Engineer: How does a nanobody grip a patch of helix and loop that offers small side chains, a leucine and bare backbone? The target is a KTSC domain-containing protein from Enterobacterales.

Target sequence: MKRHDINSSSLFRSAGFDPTSGVLELEYRNGTCRRWLAVPAHTYQGFCAALDQDAFFRESIDNRFFSMYQKSDA

Starting nanobody: EVKLVESGGGLVQPGGSLRLSCAASGFTFSDFTMGWYRQTPGKQRDLVADIQPSGFIYYGDSVKGRFTISRDNTKNTVYLQMNSLKPEDTAVYYCAAKDYILNGGAYWGQGTQVTVSS

In silico complex, binder last:
Amino acid sequence: MKRHDINSSSLFRSAGFDPTSGVLELEYRNGTCRRWLAVPAHTYQGFCAALDQDAFFRESIDNRFFSMYQKSDA
Amino acid sequence: EVKLVESGGGLVQPGGSLRLSCAASGFTFSDFTMGWYRQTPGKQRDLVADIQPSGFIYYGDSVKGRFTISRDNTKNTVYLQMNSLKPEDTAVYYCAAKDYILNGGAYWGQGTQVTVSS
């Protein structure tokens, strides 16, 4: 999964999304990665477009989808 | 050049209503998330509401049920209808705009004062 840097979030430094599988991966600024499963593409687009991405995450992603931690790729 | 001009602020009694407007130019309005922040002296800026091109709407917990954000893409204008106003709603309200791409820049207006006081 290809990740892109996030410049404006206090929680996250990169995001990756696979629209075919619905897997969203967010990298926290400390380097730990977390995945959410079965995330609709419009939900990821909402995260990207939010004025406050951290608030969107808390409202619409966190605890809304099954999730797991991953080892850092760095 | 991106330009955001707020209007509609003023003095109102508790329980009253105001409607804020923000006229936008310098970008493709229909592609941007529009929103409102507010700030009181000595405090951090709070996100009040935003409205995305996709139709997602966010409200801060303290304004849910009292405030309504809307947009008119034909007038390049975003609105905030504020009902049941309380003294704690007193703040400078800023229009904000963000491109919907992941790292789109954010832009701000100069702000409009809203004062809720008897």
């Amino acid at each position: 999964m290809k990740r892109h840097d996030i410049n404006s979030s206090s929680l996250f430094r990169s995001a990756g999304f696979d629209p075919t599988s619905g897997v969203l991966e967010l990298e926290y600024r400390n380097g730990t990665c977390r995945r959410w499963l079965a995330v609709p593409a419009h939900t990821y687009q909402g995260f990207c477009a939010a004025l406050d991405q951290d608030a969107f995450f808390r409202e619409s992603i966190d605890n809304r989808f099954f999730s797991m931690y991953q080892k850092s790729d760095a | 050049e991106v330009k955001l001009v707020e209007s509609g602020g003023g003095l109102v009694q508790p329980g009253g209503s105001l409607r804020l407007s923000c006229a936008a130019s310098g970008f493709t309005f229909s592609d941007f998330t529009m929103g409102w922040y507010r700030q009181t002296p000595g405090k951090q800026r709070d996100l009040v509401a935003d409205i995305q091109p996709s139709g997602f709407i966010y409200y801060g917990d303290s304004v849910k049920g009292r405030f309504t954000i809307s947009r008119d893409n034909t007038k390049n204008t975003v609105y905030l209808q504020m009902n049941s106003l309380k003294p704690e709603d007193t703040a400078v309200y800023y229009c904000a705009a963000k491109d919907y791409i992941l790292n789109g820049g954010a832009y701000w207006g100069q702000g409009t004062q809203v004062t809720v006081s008897s």

Analyst: Nonpolar surface needs covering, and backbone needs hydrogen-bond partners. Every structure and binding outcome here is predicted, not measured. Numbering is sequential, not an antibody scheme, and residues are the binder's unless marked as the target's.

Engineer: D50 hydrogen-bonds to target L51's backbone, Y100 touches target A49, and L102 meets target H4, I6 and C48. Do D50→F, Y100→D and L102→F together hurt or help?

Analyst: They hurt predicted binding badly. No reliable pose emerges, and no single replacement can be blamed.

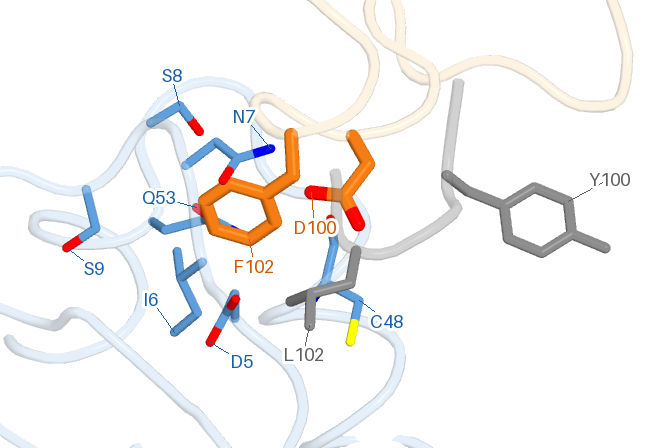
L102→F and Y100→D overlaid on the earlier pose near target I6, C48 and Q53, with old side chains gray, new ones orange and target residues blue. The close-ups each come from a single predicted structure, whose polar contacts are dashed; only those that persist from model to model count as bonds in the text.

Engineer: T33 in CDR1 hydrogen-bonds to target A49's backbone and touches target L51. Should T33→F be avoided?

Analyst: Yes, predicted binding drops sharply, leaving no convincing pose. Phenylalanine lacks the hydroxyl and probably crowds the site.

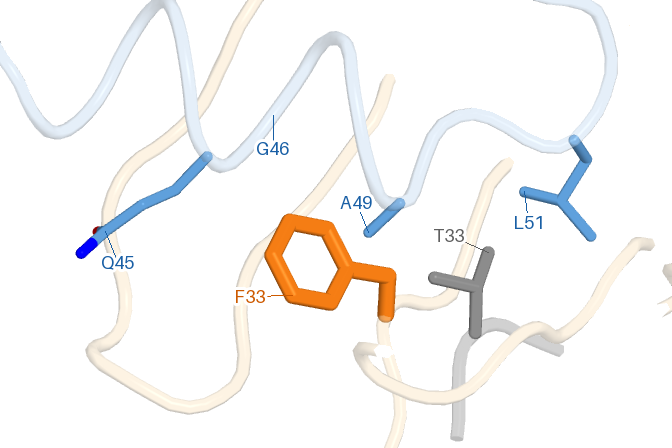
T33→F beside target A49 and L51.

Engineer: Q52 hydrogen-bonds to target G46's backbone, N103 to that of target D5 and N7, and A96 grazes target L51. How do Q52→N, A96→Y and N103→L look?

Analyst: Poor; modelled binding deteriorates greatly and the pose is uncertain. Lost hydrogen bonds or added bulk could be responsible.

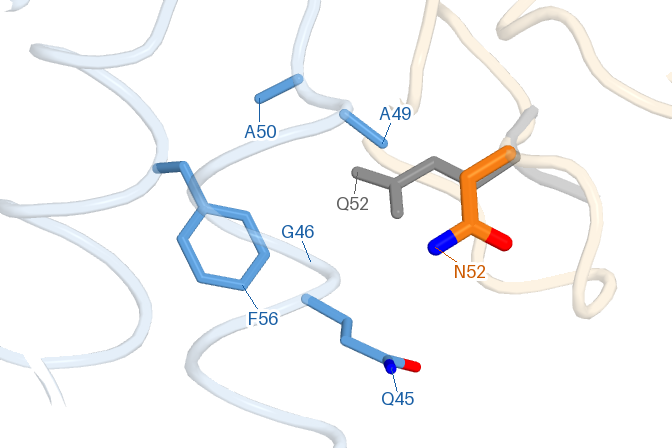
Q52→N overlaid on the earlier pose near target G46 and A49.

Engineer: F56 in CDR2 lies against target H42, T43, G46 and F56. Would F56→L bind better or worse, combined with Y100→V beside target A49 and L102→T beside target H4, I6 and C48?

Analyst: Neither; the prediction is about the same. L56 keeps only target F56, V100 keeps target A49, and T102 has no lasting contact. N103 releases target N7, while K98 gains a hydrogen bond to target A50's backbone. Gains may offset losses; the start remains the working design.

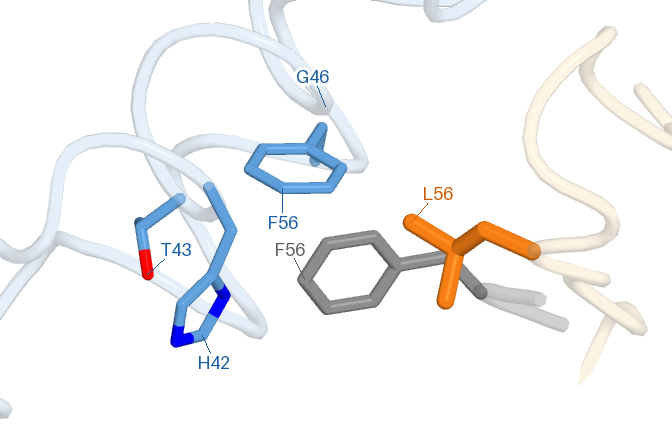
F56→L among target H42, T43, G46 and F56.

Engineer: Does Y100→I alone, where CDR3 meets target A49, hurt or help?

Analyst: It helps greatly in the prediction and becomes the working design. I100 still touches target A49, so the contacts don't explain the gain. Perhaps an aromatic ring fits poorly beside that alanine.

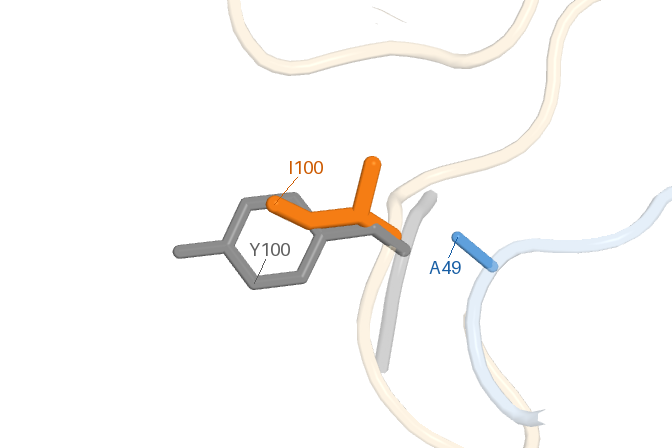
Y100→I beside target A49.

Engineer: Should N103→L alone be avoided, where asparagine bonds to the backbone of target D5 and N7?

Analyst: Yes, predicted binding falls steeply, with no dependable pose. Leucine's side chain cannot hydrogen-bond, which probably costs CDR3 an anchor.

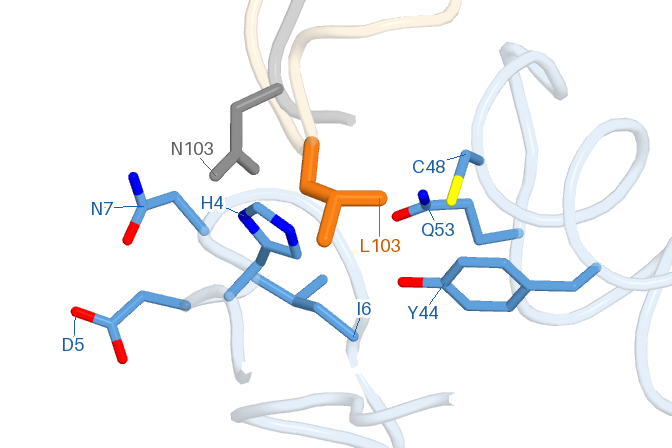
N103→L near target D5, I6 and N7.

Engineer: D50 bonds to target L51, Y58 rests on target A55 and E59, and A97 grazes target L51. How do D50→E, Y58→L and A97→S look?

Analyst: Promising: predicted binding improves, and all three carry forward. E50 bonds to the backbone of both target L51 and D52 and touches target A50. L58 and S97 keep the old contacts, though L47 loses target L51 and F56 loses target H42 and G46. Glutamate's longer reach may help, but this round doesn't isolate it.

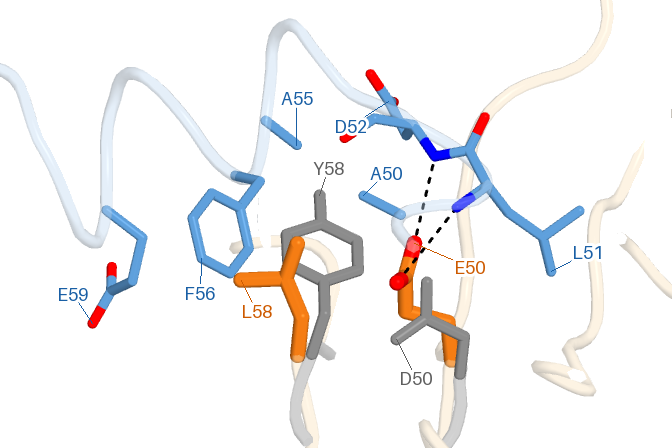
D50→E and Y58→L near target L51, D52, A55 and E59.

Engineer: F56 now rests only on target F56. Would F56→L alone bind better or worse than the working design?

Analyst: Worse, by prediction. Leucine keeps that contact, but two aromatic rings probably pack better. Its companion replacements may have masked this cost earlier.

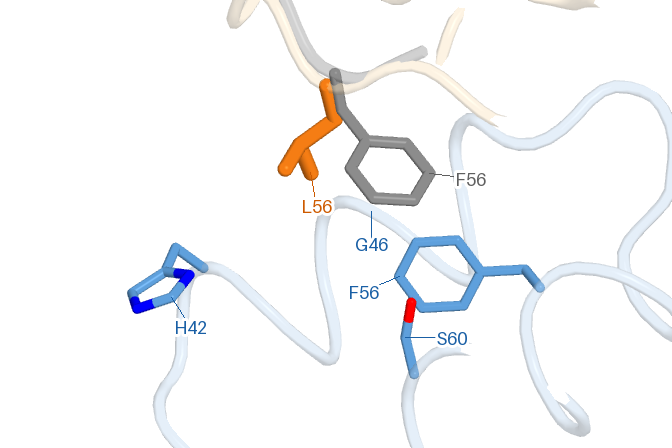
F56→L near target F56 and S60.

Engineer: E50 holds target L51 and D52, and L58 meets target A55 and E59. L102 now touches target I6, F47 and C48, its backbone bonding to target Q53. Do E50→D, L58→N and L102→T hurt or help?

Analyst: They hurt modelled binding severely, and no trustworthy pose remains. A shorter acid and less nonpolar surface are plausible causes.

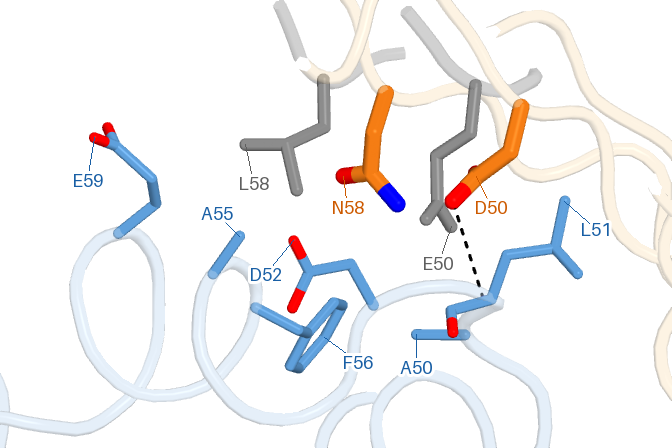
E50→D and L58→N near target L51, D52, A55 and E59.

Engineer: I101 only brushes target C48. Should I101→V be avoided?

Analyst: Not necessarily; it's predicted to be neutral, and I101 stays. Valine brushes the same residue, so the missing carbon probably contributes little.

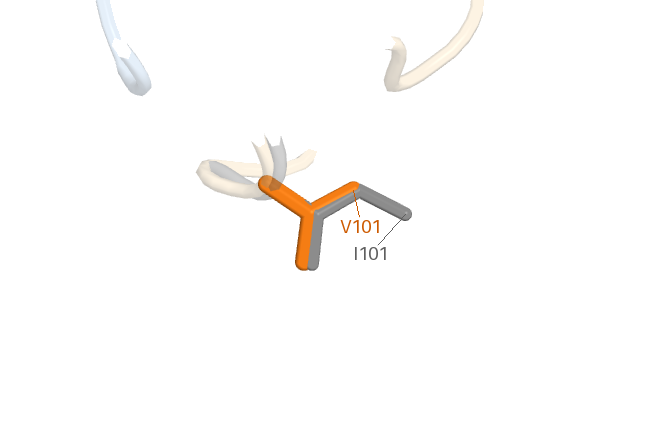
I101→V, with no target residue near enough to draw.

Engineer: How does I100→Q look, against target A49?

Analyst: Unremarkable, with computed binding essentially unchanged, so I100 stays. Glutamine keeps the contact, and L102 picks up target A15. The earlier gain may owe more to shedding tyrosine than to hydrophobicity.

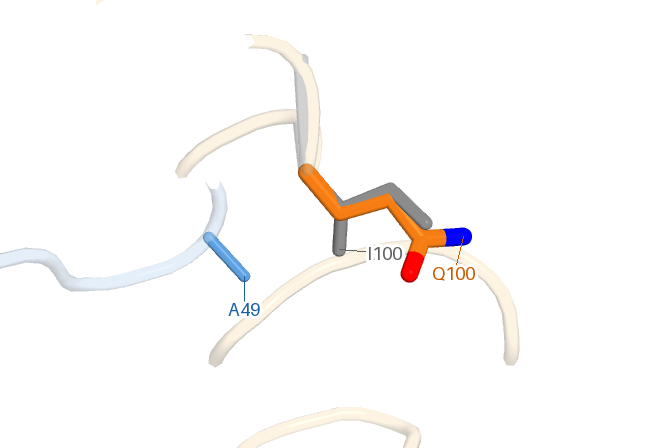
I100→Q beside target A49.

Engineer: S97 grazes target L51, I100 touches target A49, and I101 brushes target C48. Would S97→T, I100→L and I101→V bind better or worse?

Analyst: Worse than the working design, as modelled. The unchanged contacts don't explain it. Since I101→V alone is neutral, suspicion falls on the other two, or the combination.

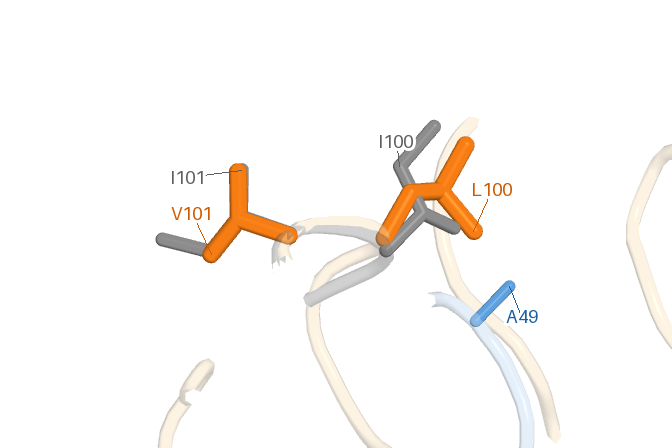
I100→L and I101→V with target A49.

Engineer: Do E50→D, I100→V and L102→T hurt or help? The old residues meet target A50 to D52, target A49, and the patch around target C48, respectively.

Analyst: They hurt predicted binding greatly. D50 misses the bond to target D52, T102 makes no stable contact, and N103 loses its bond to target N7. V100 keeps target A49, K98 trades packing on target A50 for a hydrogen bond, and D61 nears like-charged target E59. The start tolerates D50, V100 and T102 together in round four, so this may largely surrender intervening gains.

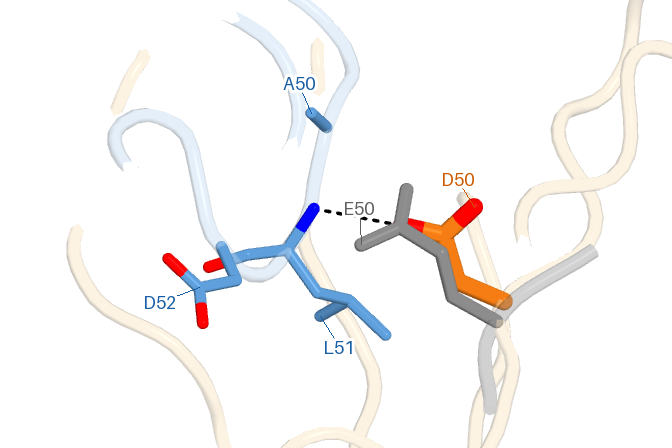
E50→D beside target A50, L51 and D52.

Engineer: M34 and G35 in CDR1 scarcely reach target L51, while I100 touches target A49. Should M34→G, G35→L and I100→L together be avoided?

Analyst: Yes, expected binding plummets, without a credible pose. Moving bulk between positions 34 and 35 may disturb the fold or crowd target L51, though no cause is isolated.

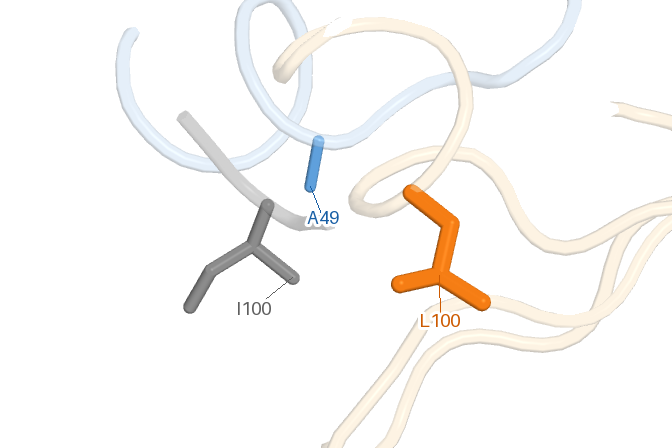
I100→L overlaid on the earlier pose beside target A49.

Engineer: Q52 touches target G46 and A49, bonding to the former's backbone. How does Q52→H look?

Analyst: Unremarkable; predicted binding holds level, and Q52 stays. Histidine loses the hydrogen bond but adds contact with target A50 and F56, apparently an even trade.

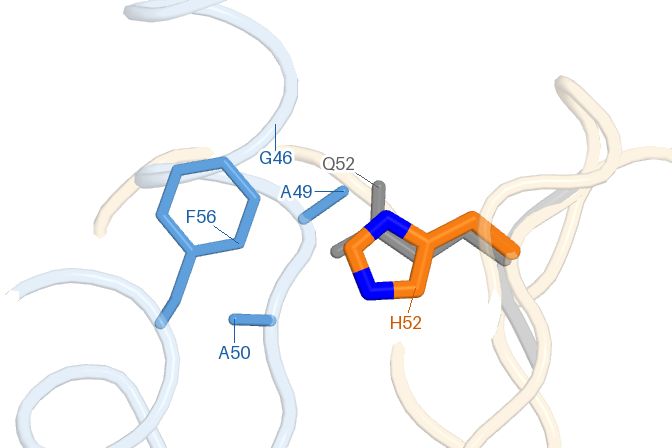
Q52→H among target G46, A49, A50 and F56.

Engineer: A106 in CDR3 hardly reaches target L51. Would A106→I bind better or worse?

Analyst: Better than the working design, by prediction, and it is kept. Isoleucine settles against target L51, probably burying more of that leucine.

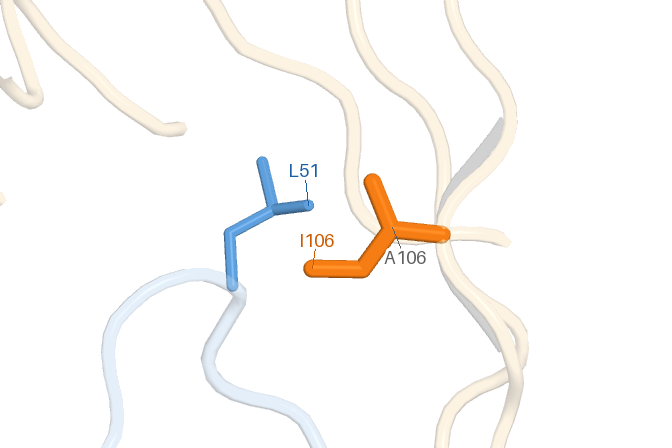
A106→I beside target L51.

Engineer: Which variant ranks highest overall?

Analyst: The one carrying D50→E, Y58→L, A97→S, Y100→I and A106→I. Its interface is confidently modelled, and its predicted binding is far better than the start's.

Its sequence: EVKLVESGGGLVQPGGSLRLSCAASGFTFSDFTMGWYRQTPGKQRDLVAEIQPSGFILYGDSVKGRFTISRDNTKNTVYLQMNSLKPEDTAVYYCASKDIILNGGIYWGQGTQVTVSS

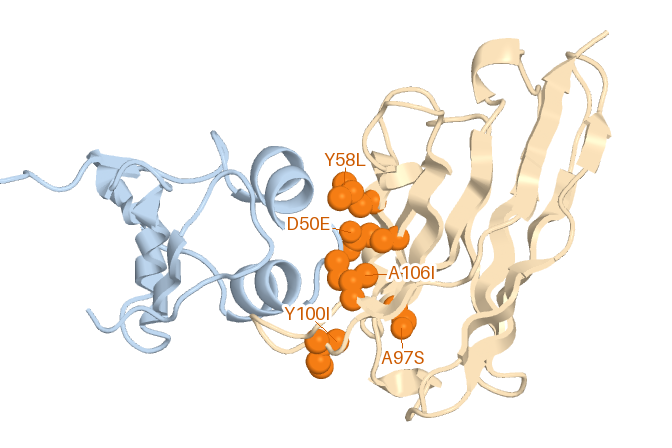
The whole final complex, target pale blue and binder pale orange, with side chains that differ from the start as orange spheres.

Engineer: What does this target want from a binder?

Analyst: The predictions favor surrounding target L51, using T33, Y37, E50, A96, K98 and a larger aliphatic residue at 106. They favor polar groups that reach target backbone, notably T33, E50 and N103, although position 52 can exchange its bond for packing. An aromatic ring suits position 56, while isoleucine or glutamine suits 100. L58 and L102 supply nonpolar contact, and K64 pairs with target E59, though none is tested alone. The predictions argue against phenylalanine at 33, tyrosine at 100, and leucine at 56 or 103.